# Editing a minibinder against a bacterial nucleotidyltransferase

The target is a bacterial nucleotidyltransferase, or possibly one domain of it. The site is a mostly helical surface with adjoining loops, where charged side chains lie among exposed hydrophobic ones.

Target sequence: MTKLEALKKQYKKALLRFEEILAEEKNDIVRDSAIKRFEFTFDLSWKLIKAFLEEEKGIKCVSPKECFRQAYRQGIIGYDDFWLKMADWRNETVHTYGEKFADTFYEKLPAAIERFKLLKKKLLDNAGR

The binder has 63 residues and faces the site with its first two helices and a loop.

Starting sequence: MSEREKRKKKVKELLSEFLEAPPGSEEKKFYVELFKNLLKNKVISEEDFNELFGEAIHEKKAR

Modelled complex:
Amino acid sequence: MTKLEALKKQYKKALLRFEEILAEEKNDIVRDSAIKRFEFTFDLSWKLIKAFLEEEKGIKCVSPKECFRQAYRQGIIGYDDFWLKMADWRNETVHTYGEKFADTFYEKLPAAIERFKLLKKKLLDNAGR
Amino acid sequence: MSEREKRKKKVKELLSEFLEAPPGSEEKKFYVELFKNLLKNKVISEEDFNELFGEAIHEKKAR
């Protein structure tokens, strides 16, 4: 199994688990679980893009923002600064965060899922040929 | 059900999933990181976590 195929499998599972936890009734545990699921899915999203660009396009990128910009140039994602905002939010979650940040960020997670689903459709559904 | 009871119920569900996850898997790693965050941020007390952990282990062994 190639690195790209392994990442596709991991990404699909991570996104499914993220969708599941976000559908649950909110409480502090569910909120923090959803944020952690965002972290895992986000990390896989840019690594998946990186592997796809290297294997299919011969293009290298070495950071989340660089990979998202290249993905836009290659038609993998649409013009959307939300991907760059997610990279900033992911950096914020590296550190300990308070309840206020967690509650505010939780409200943004549905929009994050929508972007992750569009990426899945573009890279996984087409690649399943 | 009180908010504390809801949190404890959810944590116990997560612990059961953790115990079922294959050793060395990415899911096992996910749960370890999650529990560390919950304890560090004091979303659940160490006392409640340890009690629930023991209950989850006992329930798994009873299968």

Every structure and every effect on binding described here is computed, not measured. Each round edits the best design so far, called the reference, and is compared with it.

In the starting model, binder helix 1 runs past target Glu24, Asp28, Ile29 and Val30 and reaches target Arg17. Binder helix 2 lies along target Asp32, Ser33, Lys36, Arg37 and Phe40.

## The two binder helices

Round 1 makes p.Glu20Asp in helix 1, and the edit is predicted to be beneficial. Neither the glutamate nor the aspartate, which is one methylene shorter, keeps a stable contact with the target, so the contacts do not explain the gain. Binder Asp20 joins the reference.

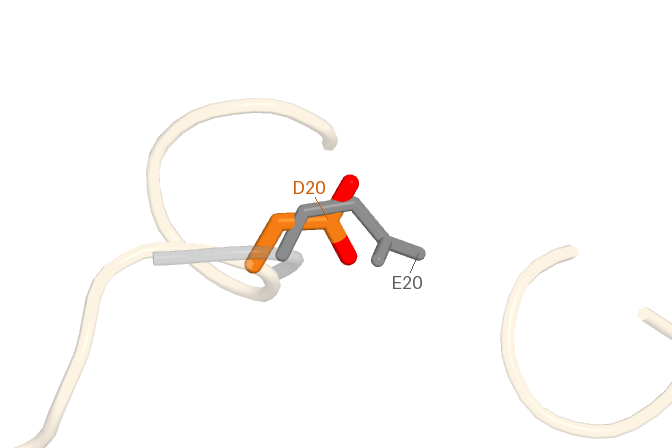
The p.Glu20Asp edit, with the old side chain in gray and the new one in orange; target residues, blue in close-ups, are too distant to appear here. Only one of the repeated predictions is pictured each time, with dashes for its possible hydrogen bonds; the description keeps to bonds found in a majority of the models.

In round 2, p.Leu34Ile in helix 2 comes out far behind in the prediction. Binder Leu34 rests against target Ser33 and Lys36, whereas the isoleucine variant cannot be placed reliably on the target. The two side chains are the same size, which suggests that shape matters: isoleucine branches next to the backbone and may fit poorly between closely apposed helices. The leucine stays.

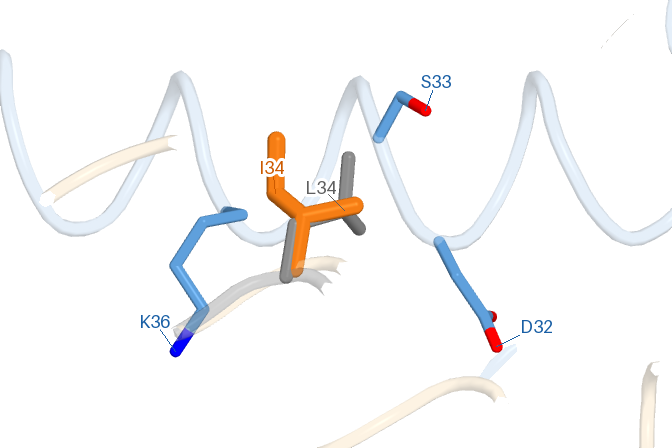
The p.Leu34Ile edit overlaid on the reference pose, beside target Asp32, Ser33 and Lys36.

Round 3 pairs p.Lys10Arg with p.Val11Arg in helix 1, and predicted affinity is much lower. In the reference, binder Lys10 forms a salt bridge with target Glu24 and lies across target Ile29 and Val30, while binder Val11 also meets that isoleucine. The variant has no dependable binding position. Two bulky charged groups may be hard to accommodate around this hydrophobic patch, though the round cannot separate their effects. Neither edit is kept.

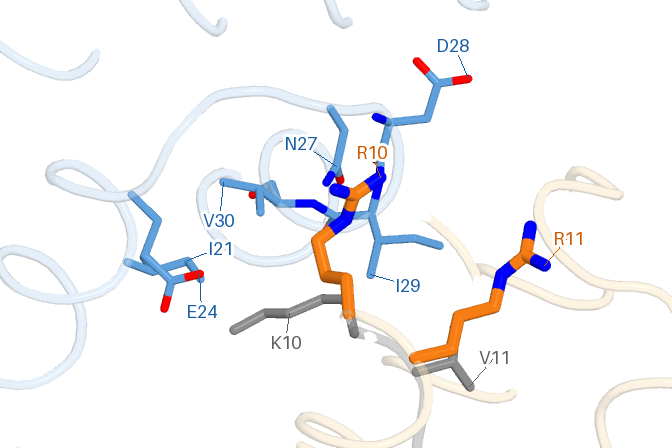
The p.Lys10Arg and p.Val11Arg edits overlaid on the reference pose, with target Ile21, Glu24, Asn27, Asp28, Ile29 and Val30.

With p.Phe30Met in helix 2, the round 4 design is far more likely to bind, by the model. The methionine touches the same target residues as the phenylalanine: Lys36, Arg37 and Phe40. Around it, binder Glu26 gains contact with target Phe40, and binder Leu34 with target Asp32. Binder Glu27 loses its packing against target Lys13, as does binder Glu33 against target Lys36 and Phe40. A flexible, unbranched side chain plausibly settles among the long target side chains better than a rigid ring does. Binder Met30 is carried forward.

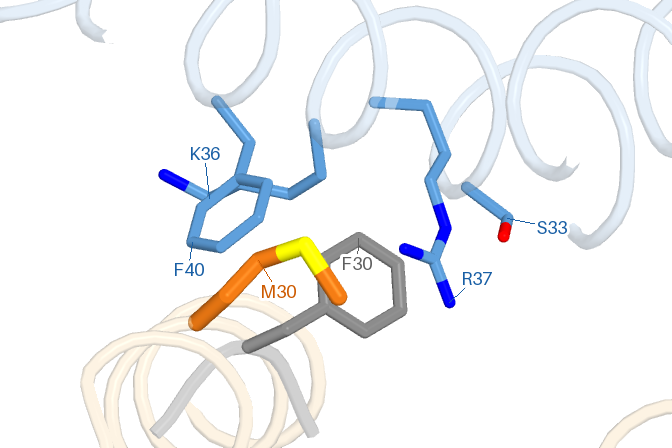
The p.Phe30Met edit among target Ser33, Lys36, Arg37 and Phe40.

## Around target Arg17, Phe40 and Ile29

Round 5 tests p.Glu17Gln in helix 1, which is predicted to be strongly deleterious. Binder Glu17 makes a salt bridge with target Arg17. Glutamine still touches that arginine and hydrogen-bonds to it, but carries no charge; binder Glu26 also loses contact with target Phe40. Since the two side chains are nearly identical in shape, the missing charge is the likeliest cause. The reference keeps its glutamate.

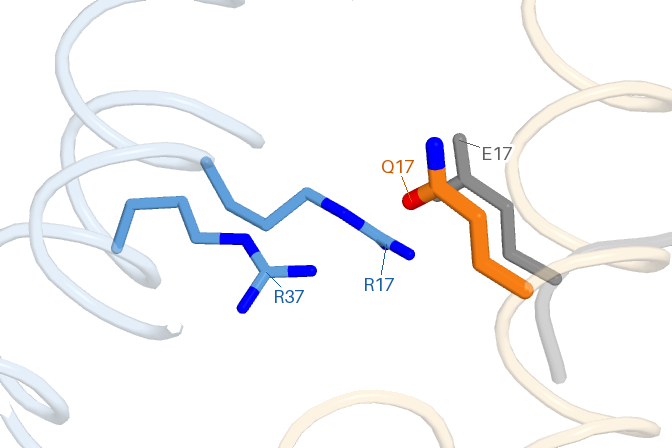
The p.Glu17Gln edit with target Arg17 and Arg37.

The round 6 edit, p.Glu26Asp in helix 2, is predicted to be neutral. Both acids lean against target Phe40, so this contact appears to tolerate a shorter side chain. The reference does not change.

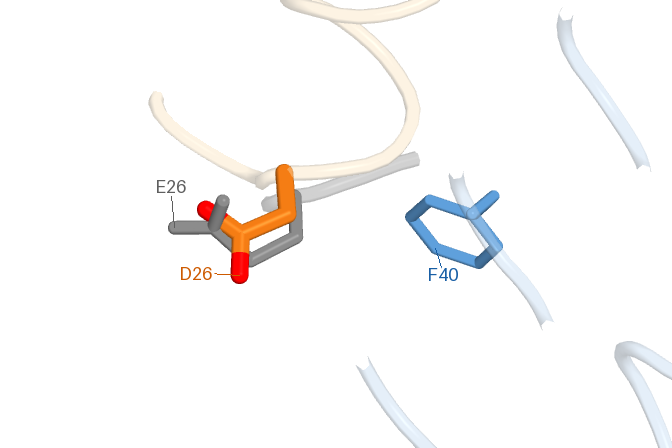
The p.Glu26Asp edit next to target Phe40.

Round 7 makes p.Val11Arg alone, and it falls far behind in the prediction. Arginine touches target Ile29 as valine does, but binder Leu38 loses its contact with that residue. A new salt bridge from binder Glu17 to target Arg37 and new packing of binder Lys40 against target Thr96 do not compensate. A charged group probably disturbs the hydrophobic cluster around target Ile29. The edit is dropped; it may account for much of round 3, although p.Lys10Arg is not thereby shown to be harmless.

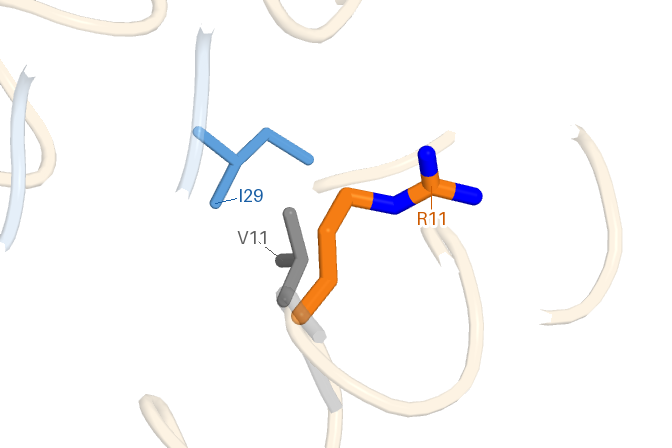
The p.Val11Arg edit beside target Ile29.

In round 8, p.Arg7Asn and p.Glu17Tyr, both in helix 1, give a much lower predicted affinity. Binder Arg7 lies along target Asn27, Asp28 and Ile29 and forms a salt bridge with the aspartate; asparagine retains only the isoleucine contact. Binder Tyr17 rests on target Arg17 with no charge to pair with it. Binder Lys10, Val11 and Tyr31 also lose contacts with target Val30, Ile29 and Arg37, respectively. Removing two salt bridges is a plausible cause, but each edit's share is unknown. Both are discarded.

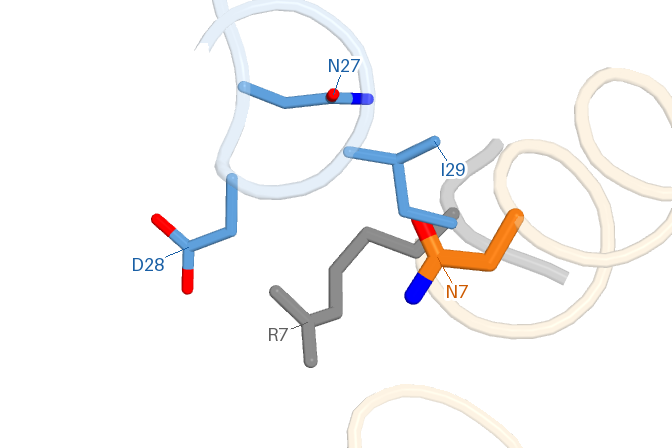
The p.Arg7Asn edit with target Asn27, Asp28 and Ile29.

Round 9 returns to helix 2 with p.Met30Leu, and the model makes binding far less likely. Leucine meets target Lys36, Arg37 and Phe40 just as methionine does, and binder Glu33 gains packing against target Lys36, so the contacts alone do not explain the loss. With phenylalanine also trailing methionine, the inference is that this spot prefers a slender, flexible chain to a branched or aromatic one. Binder Met30 remains.

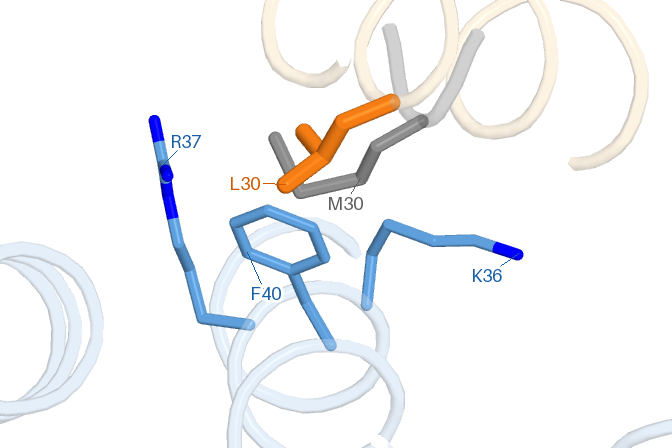
The p.Met30Leu edit among target Lys36, Arg37 and Phe40.

For p.Lys10Ile in round 10, predicted affinity is lower. The helix 1 lysine does two jobs, laying its hydrocarbon stem against target Glu24, Ile29 and Val30 and pairing its charged tip with that glutamate. Isoleucine only grazes this area and seems too short to cover it, besides lacking the charge. Elsewhere, binder Glu3 gains a hydrogen bond to target Asn27 and binder Glu17 adds contacts with target Arg17 and Arg37, while binder Glu26 leaves target Phe40. The lysine is retained.

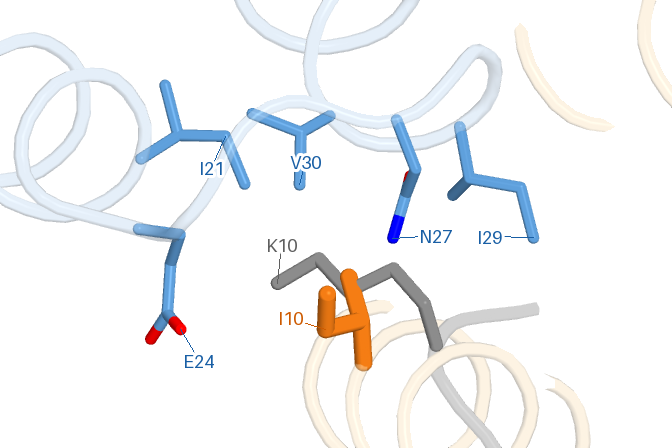
The p.Lys10Ile edit with target Ile21, Glu24, Asn27, Ile29 and Val30.

## Along the target helix from Ile29 to Phe40

Round 11 introduces p.Leu14Ser in helix 1, and the predicted effect is strongly deleterious. Binder Leu14 sits against target Ser33; with serine, the model finds no convincing arrangement of the complex. A small polar residue removes hydrophobic bulk and favors a helix less, so the edit may weaken the interface, the binder's own fold, or both. It is not kept.

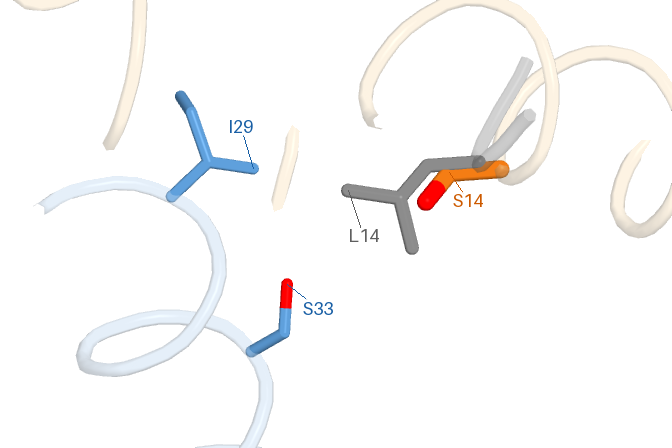
The p.Leu14Ser edit overlaid on the reference pose, near target Ile29 and Ser33.

In round 12, p.Glu33Asp in helix 2 comes out about level in the prediction. Binder Glu33 forms a salt bridge with target Lys36 but also lies near the like charge of target Glu39. The shorter aspartate only brushes the lysine. Losing an attraction and a repulsion together may leave little net change, and the reference stands.

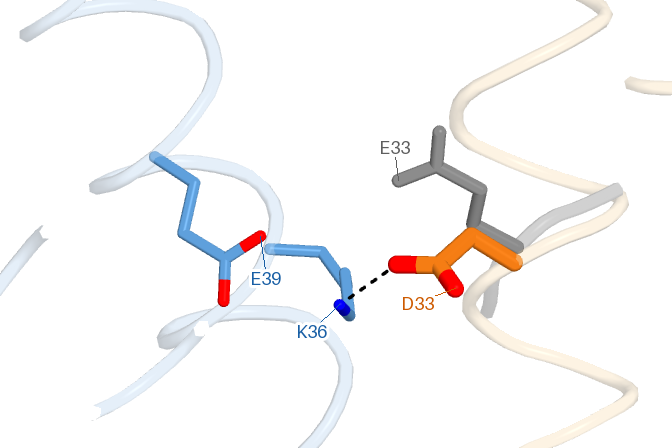
The p.Glu33Asp edit with target Lys36 and Glu39.

Round 13, p.Tyr31Asn in helix 2, is predicted to be deleterious. Binder Tyr31 hydrogen-bonds to target Arg37, while asparagine makes no lasting target contact, presumably for lack of reach. Binder Glu17 picks up a salt bridge to the same arginine, apparently without making up the difference. The tyrosine stays.

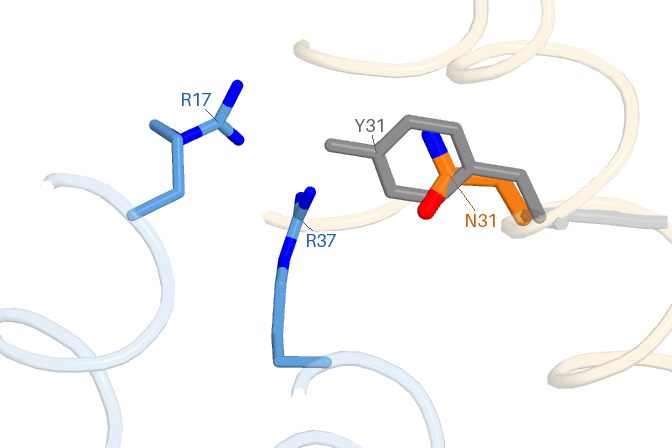
The p.Tyr31Asn edit with target Arg17 and Arg37.

The round 14 design, carrying p.Glu27Gln in helix 2, is less likely to bind, by the model. Binder Glu27 bridges to both target Lys13 and Arg37; glutamine gives up these pairings and lies against target Phe40. Binder Glu17 again gains a salt bridge to target Arg37, and binder Glu13 is no longer close to the like charge of target Glu24. The net loss suggests that this basic patch needs an acid at binder position 27 as well as 17. The edit is set aside.

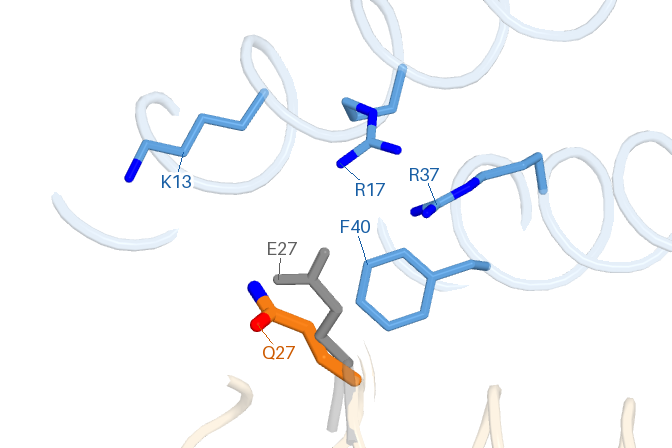
The p.Glu27Gln edit among target Lys13, Arg17, Arg37 and Phe40.

Round 15 combines p.Lys6Asn in helix 1 with p.Leu34Tyr in helix 2, and the pair lands far behind in the prediction. In the reference, binder Lys6 forms a salt bridge with target Glu25, and binder Leu34 nestles against target Asp32, Ser33 and Lys36. The variant's position on the target is uncertain. Tyrosine may be too large for a spot that also disfavors isoleucine, but removing the lysine could contribute too. Neither edit goes forward.

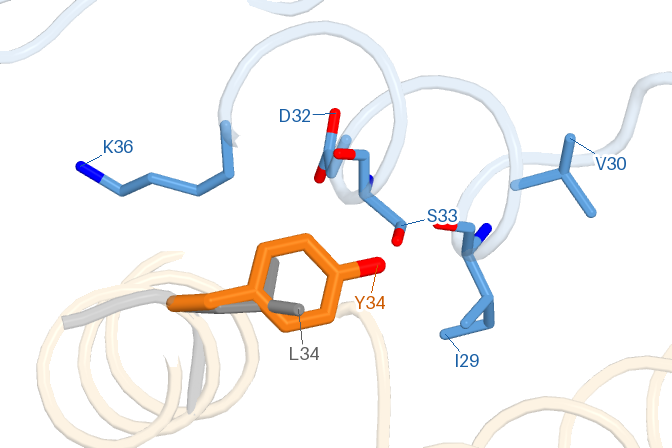
The p.Leu34Tyr edit overlaid on the reference pose, with target Ile29, Val30, Asp32, Ser33 and Lys36.

Round 16 combines p.Val11Phe in helix 1 with p.Ala21Leu in the following loop, and predicted affinity is higher. Binder Phe11 makes only glancing contact with target Ile29, where valine packs against it. Neither alanine nor leucine at binder position 21 holds a target contact. Binder Lys40 gains packing against target Thr96, but that also happens in round 7, so the contacts offer no clear explanation. Both edits enter the reference, and neither can be credited alone.

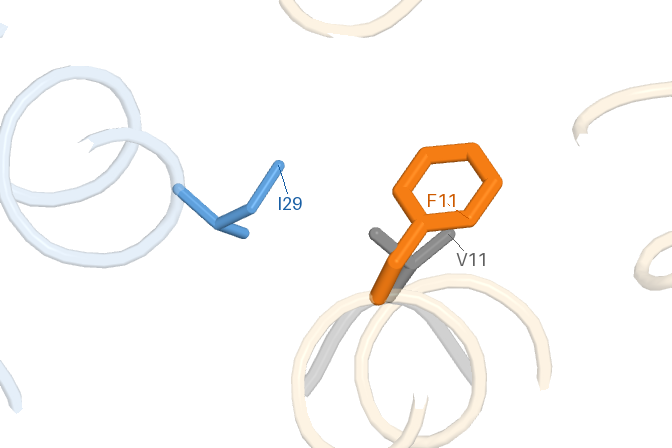
The p.Val11Phe edit beside target Ile29.

## The whole interface

The best design is that of round 16, carrying p.Val11Phe, p.Glu20Asp, p.Ala21Leu and p.Phe30Met. It comes out far ahead of the start in the prediction, and its interface is modelled with confidence.

Final sequence: MSEREKRKKKFKELLSEFLDLPPGSEEKKMYVELFKNLLKNKVISEEDFNELFGEAIHEKKAR

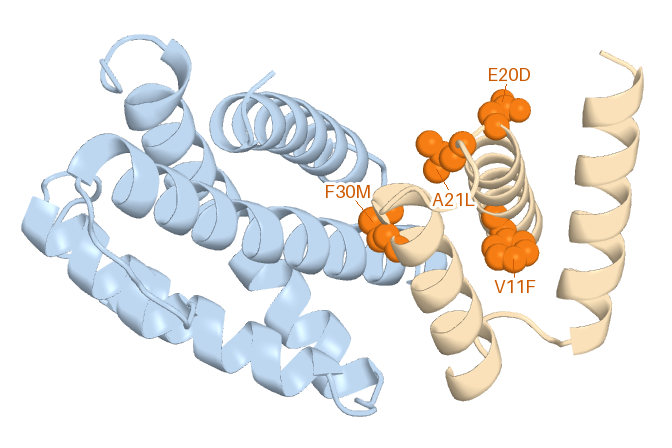
The whole final complex, with the target in pale blue, the binder in pale orange and the side chains that differ from the start as orange spheres.

The predictions favor closely fitted nonpolar side chains along the target helix. Methionine at binder position 30, against target Lys36, Arg37 and Phe40, is much preferred to phenylalanine or leucine. Leucine is favored over isoleucine at binder position 34 and over serine at 14. Target Ile29 is covered by binder Leu38, Val43 and Ile44 together with Arg7 and Lys10; nearby, binder position 11 accepts valine or, alongside p.Ala21Leu, phenylalanine.

Around this packing, the predictions favor complementary polar groups: glutamates at binder positions 17 and 27 for the basic patch of target Lys13, Arg17 and Arg37, tyrosine at 31 to reach target Arg37, and lysine at 10 for target Glu24. Binder Lys6 and Arg7 pair with target Glu25 and Asp28, though neither is edited alone. Binder positions 26 and 33 accept either acid. By the model, the things to avoid are neutralizing the acids that face the basic patch, putting arginine at binder position 11, shortening the side chains at 10, 14 or 31, and assuming that hydrophobic residues of similar size are interchangeable at 30 and 34.